The target was a bacterial YCII-related domain-containing protein, or possibly one domain of it. Its binding site combined a helical surface with neighbouring strands and loops, and offered a mixture of nonpolar, polar and charged side chains.

Target sequence: MKYILMMAAPKAGFDTYRAWSKQDMQAHLAVLNGINKELTETGEFVATEGLDWPDQARLVRAGKDGAPITDGVFPESKEFLAGYWIVDVESPERAYEIAARISGAAGPGGTPLNMPIEVRRIMTGKPGELCLEGSDPQSRAEGGPQKRRRP

The starting design was a 70-residue minibinder: MSEKDRKFLENFLEVMEEMLKEMEEFAEESANSPRKKKGSKNKDFERLFKSFFNPTLSFMLSQFIRMLLS

The binder's first helix lay against target R18, K22 and M25, and the end of its second helix met target N36 and K37. A short loop led into the third helix, which ran from target W85 past Y17 to W53. All structures and outcomes described here were computed, and binding was never measured.

## Mutant 1: S62N, Q63M and M67W

Combining S62N, Q63M and M67W in the third helix gave a mutant that ranked worse than the starting design. Binder S62 had hydrogen-bonded to target D52, while binder Q63 and M67 had rested against target W53 and R18, respectively. The mutant could not be placed reliably on the target. Added bulk may have crowded this face of the helix, but no single mutation could be blamed.

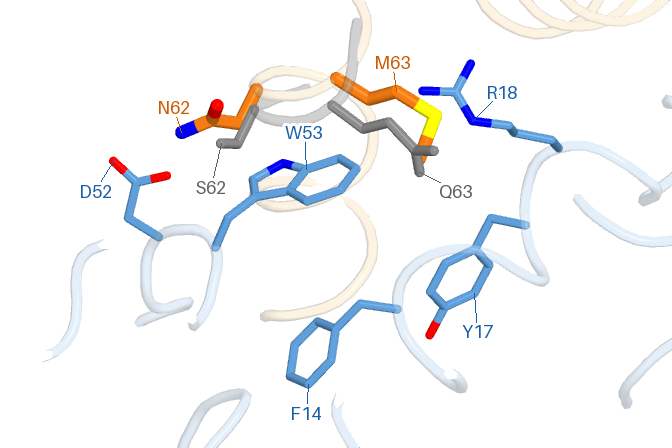
Binder mutations Q63M and S62N near target Y17, R18, D52 and W53, with old side chains in gray, new ones in orange and target residues in blue. Only one of the repeated predictions is pictured each time, with dashes for its possible hydrogen bonds; some don't hold up in repeat predictions, and the text doesn't count them.

## Mutant 2: F53T

The loop mutation F53T was predicted to be tolerated, with little change in rank. Like phenylalanine, threonine hydrogen-bonded to target N36 through its backbone, and it also touched target T48. A main-chain bond needs no particular side chain, which probably explained why the ring was dispensable. The starting design remained the running best.

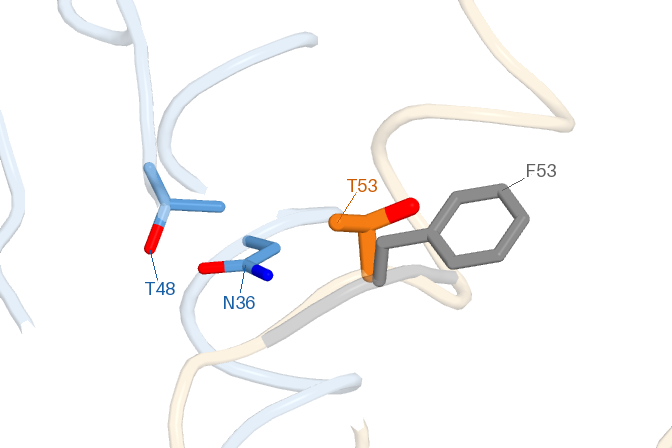
Binder mutation F53T with target N36 and T48.

## Mutant 3: F8L

With F8L in the first helix, predicted affinity fell sharply. Binder F8 had lain against target R18 and M25, whose long side chains suit a flat aromatic ring. Leucine is also hydrophobic, yet it gave no dependable model of the complex, suggesting that the ring's size or shape mattered.

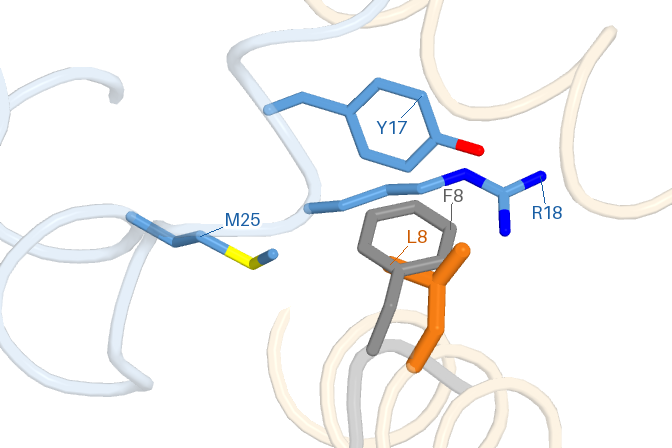
Binder mutation F8L with target Y17, R18 and M25.

## Mutant 4: E14Y, E18W and N54F

The mutant carrying E14Y, E18W and N54F ranked far worse. Binder E14 and E18 had formed salt bridges with target K22, and E18 had also hydrogen-bonded to target Q26. Binder N54 had touched target L32 and hydrogen-bonded to target N33. With aromatic residues at all these positions, the binding mode became uncertain. Lost polar pairing was a plausible cause, although the mutations could not be judged separately.

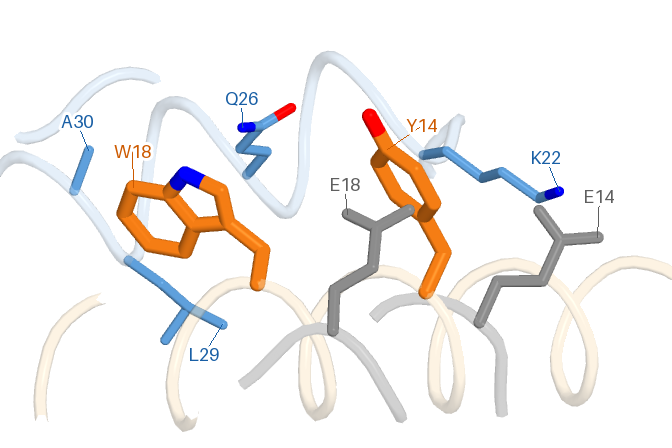
Binder mutations E18W and E14Y with target K22, Q26, L29 and A30.

## Mutant 5: F59Q

F59Q, in the third helix, was predicted to be strongly advantageous. Phenylalanine had made nonpolar contact with target F14 and Y17. Glutamine kept that contact, reached target A82 and hydrogen-bonded to the backbone of target L51 and A82. Nearby, binder Q63 gained hydrogen bonds to target D15 and the backbone of target Y17.

The pocket thus had aromatic walls but also polar main-chain groups, which an amide can satisfy and a phenyl ring cannot. That match probably accounted for the gain, and this mutant became the running best.

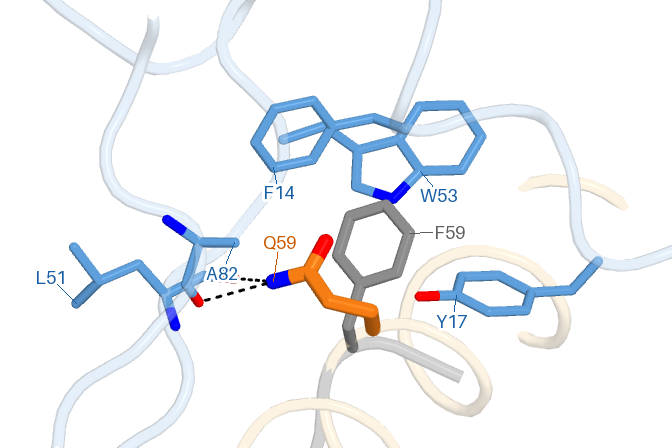
Binder mutation F59Q with target F14, Y17, L51, W53 and A82.

## Mutant 6: E14R

Introducing E14R into the new running best was predicted to be very harmful. The glutamate had lain alongside target K22 in a salt bridge, and the arginine mutant had no well-defined position on the target. Reversing the charge probably turned attraction to the lysine into repulsion.

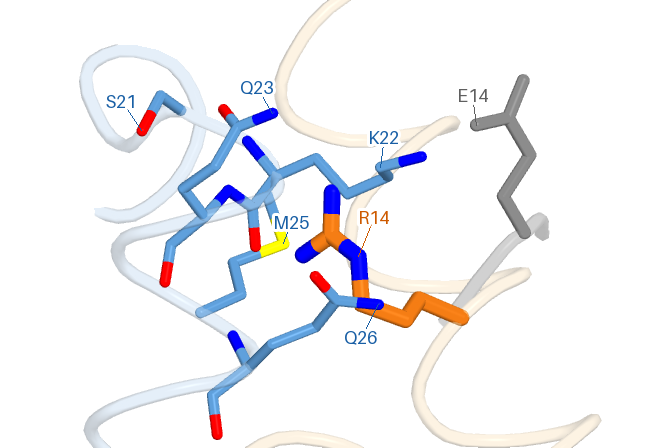
Binder mutation E14R, overlaid on the running best, with target S21, K22, M25 and Q26.

## Mutant 7: F8M, E14L and M60N

Predicted affinity dropped steeply when F8M, E14L and M60N were made together. The mutations removed the ring lying against target Y17, R18 and M25, the charge paired with target K22, and a methionine nestled among target Y17, W20, M25 and L29. No trustworthy complex emerged. A short, polar asparagine seemed ill suited to the methionine's hydrophobic surroundings, but the other mutations affected positions that had already proved sensitive, so its role was unresolved.

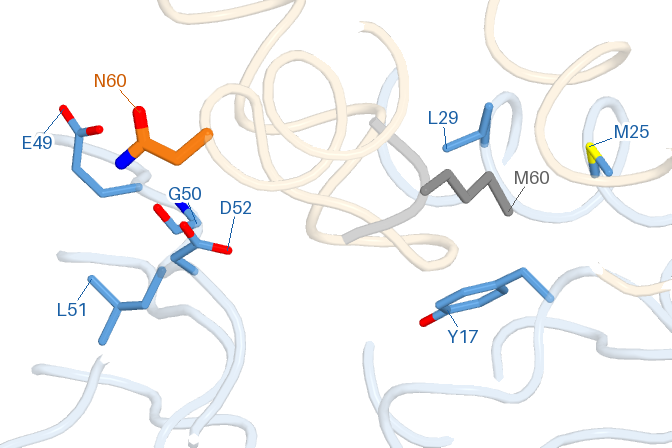
Binder mutation M60N, overlaid on the running best, with nearby target residues including Y17, M25 and L29.

## Mutant 8: V15A

V15A ranked far below the running best. The branched valine in the first helix had fitted against target M25 and Q26, and with alanine the binder's placement was no longer credible. Removing the branches probably left a gap between the binder and target helices.

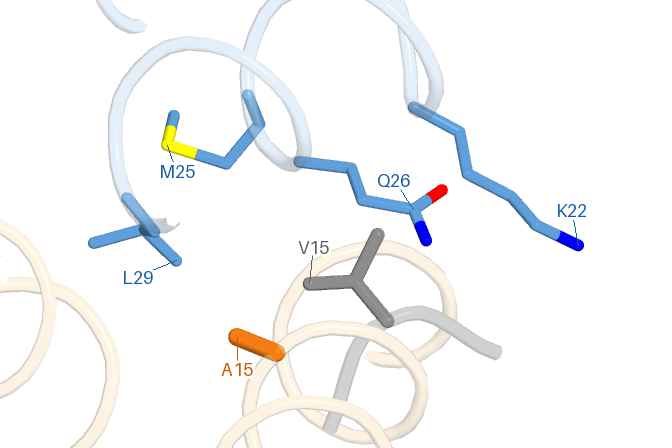
Binder mutation V15A with target K22, M25, Q26 and L29.

## Mutant 9: F8L with Q59 present

F8L, now made in the design containing Q59, was predicted to be severely damaging. In this background binder F8 touched target Y17 as well as R18 and M25, and leucine again left the binding mode unresolved. The improved third helix apparently could not compensate for losing the ring.

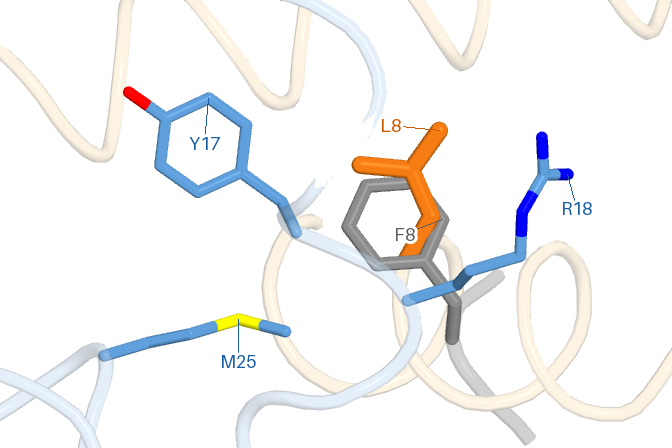
Binder mutation F8L, overlaid on the running best, with target Y17, R18 and M25.

## Mutant 10: Q59W

The mutation Q59W caused a large fall in predicted affinity. Tryptophan retained the contacts with target F14, Y17 and A82, was still modelled with hydrogen bonds to the backbone of target L51 and A82, and additionally reached target M7 and M115. Binder Q63, however, lost its hydrogen bonds to target D15 and Y17.

These contacts alone did not readily explain so large a loss. Since phenylalanine had also fared much worse than glutamine, the pocket may have accommodated a slender amide more easily than a rigid ring.

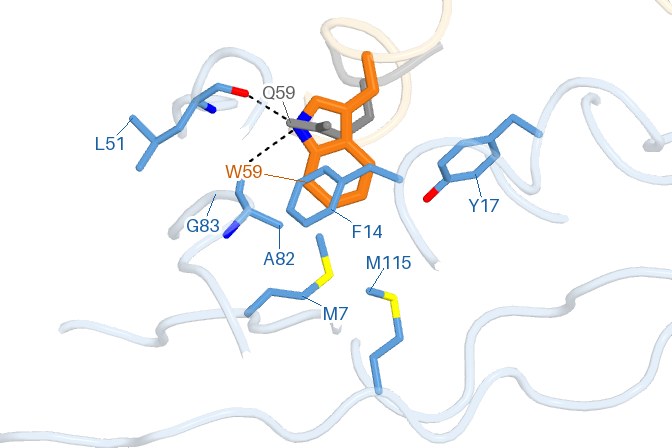
Binder mutation Q59W with target M7, F14, Y17, L51, A82 and M115.

## Mutant 11: V15I

V15I was predicted to be harmless, ranking about level with the running best. Isoleucine preserved the contacts with target M25 and Q26 and extended to target K22, while binder F12 lost touch with target M25. Unlike alanine, isoleucine shares valine's branching and probably filled the same space. Valine was retained.

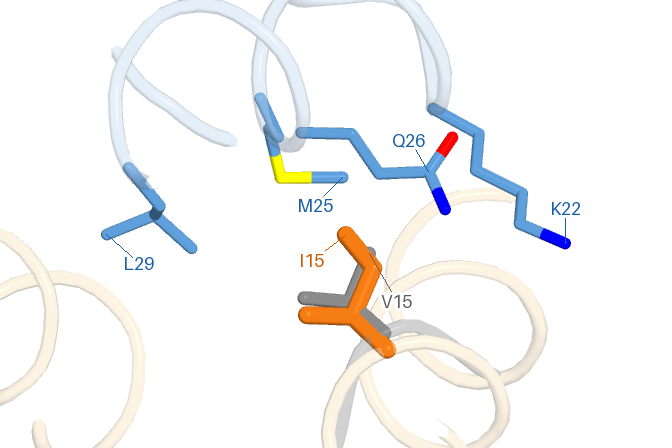
Binder mutation V15I with target K22, M25, Q26 and L29.

## Mutant 12: N54L

Making N54L in the loop before the third helix produced a mutant that ranked much worse. Asparagine had touched target L32 and hydrogen-bonded to target N33. Leucine is similar in size but has no polar side-chain atoms, and the mutant could not be docked convincingly. The amide therefore seemed important, in keeping with the poor result of the earlier combination containing N54F.

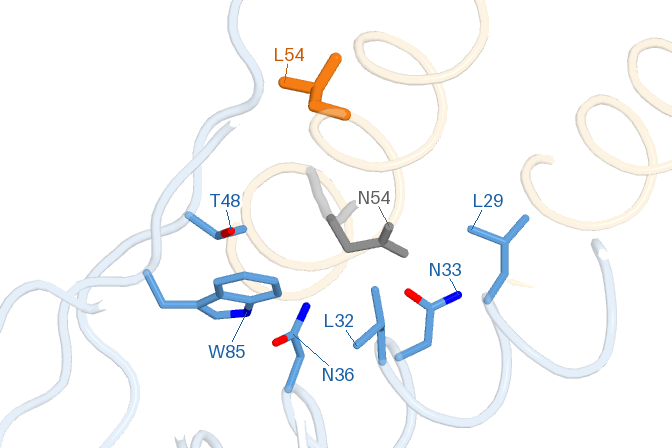
Binder mutation N54L, overlaid on the running best, with nearby target residues including L32, N33 and N36.

## Mutant 13: R35K, S51A and M67I

Together, R35K, S51A and M67I were predicted to be helpful. Binder position 35 had no persistent target contact with either side chain, and position 67 only grazed target R18 before and after. At the end of the second helix, binder S51 had touched target N36 and hydrogen-bonded to it through the main chain, whereas A51 leaned against target K37. Binder K50 took over the backbone bond to N36 and also met target F45.

The helix end may have settled into a better fit, but no mutation was tested alone. All three were carried forward in the new running best.

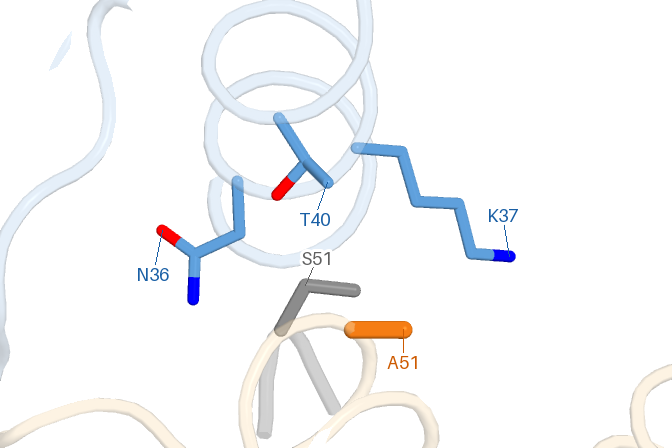
Binder mutation S51A with target N36, K37 and T40.

## Mutant 14: T56S

Predicted affinity rose with T56S, near the start of the third helix. Threonine had pressed against target Y17, H28 and L29 and hydrogen-bonded to H28. Serine gave up that packing but hydrogen-bonded to both Y17 and H28. Losing the methyl group may have freed the hydroxyl to sit better between these polar partners.

The gain came despite lost contacts elsewhere, including the hydrogen bond from binder Q63 to target D15. This mutant became the running best.

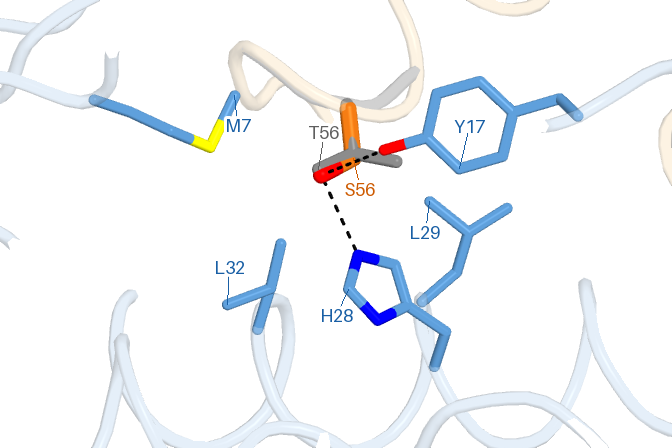
Binder mutation T56S with target Y17, H28, L29 and L32.

## Mutant 15: V15Y, Q63G and R66Y

The combination of V15Y, Q63G and R66Y was predicted to be highly damaging. Binder V15 had fitted against target K22, M25 and Q26. Binder Q63 and R66 had both touched target W53, and R66 had formed salt bridges with target D52 and D55. The mutant yielded no reliable bound structure. Crowding at position 15, a helix-weakening glycine at 63 and the missing charge at 66 could each have contributed.

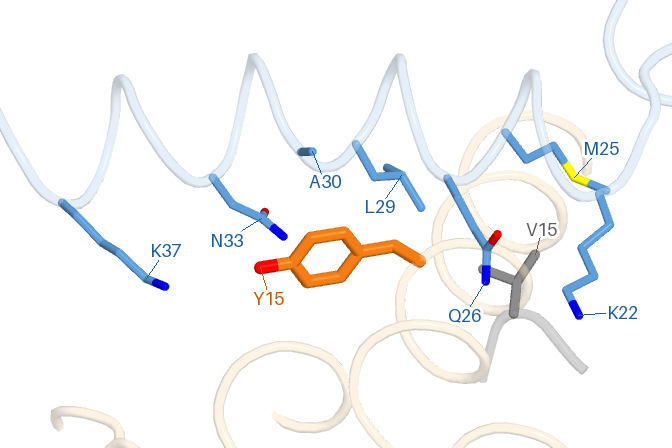
Binder mutation V15Y, overlaid on the running best, with nearby target residues including K22, M25, Q26 and L29.

## Mutant 16: K4E

K4E, near the binder's amino terminus, ranked far worse and was not kept. Lysine had lain along target R18, whereas glutamate hardly reached it and formed no salt bridge, despite its complementary charge. Farther away, binder K50 lost its backbone bond to target N36 and binder Q59 lost a hydrogen bond to target W53, while binder E18 gained one to target Q26. A small shift of the whole binder may have been involved, but the local contacts did not explain the size of the effect.

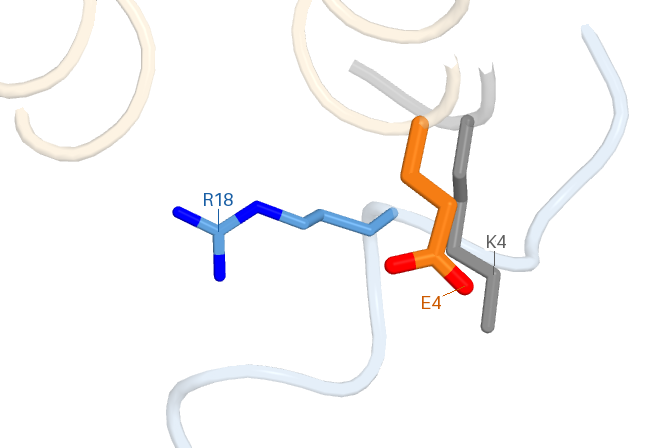
Binder mutation K4E with target R18.

## The resulting design

The best design overall was mutant 14, which carried R35K, S51A, T56S, F59Q and M67I. It ranked far better than the starting design, and its interface was predicted with confidence.

Final sequence: MSEKDRKFLENFLEVMEEMLKEMEEFAEESANSPKKKKGSKNKDFERLFKAFFNPSLSQMLSQFIRILLS

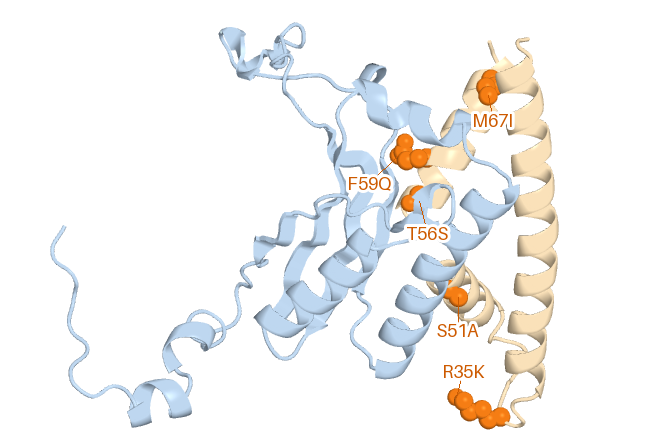
The final complex, with the target in pale blue, the binder in pale orange and side chains that differ from the start as orange spheres.

In the third helix, the predictions favored compact polar side chains where the target offered hydrogen-bond partners: glutamine at binder position 59 for the backbone of target L51 and A82, and serine at 56 for target Y17 and H28. In the preceding loop they favored asparagine at 54, facing target N33, while position 53 accepted threonine as readily as phenylalanine. The first helix did best with phenylalanine at 8 and valine or isoleucine at 15, both against target M25, along with glutamate at 14 for target K22 and lysine at 4 beside target R18. Binder M60 and R66 supplied hydrophobic packing and salt bridges, respectively, although neither was tested alone.

The predictions disfavored large aromatic residues at binder position 59, leucine at 8 or 54, alanine at 15, and charge reversal at 4 or 14. Overall, they favored well-fitted hydrophobic groups around target M25 and matched polar partners deeper in the site, where extra bulk brought no benefit.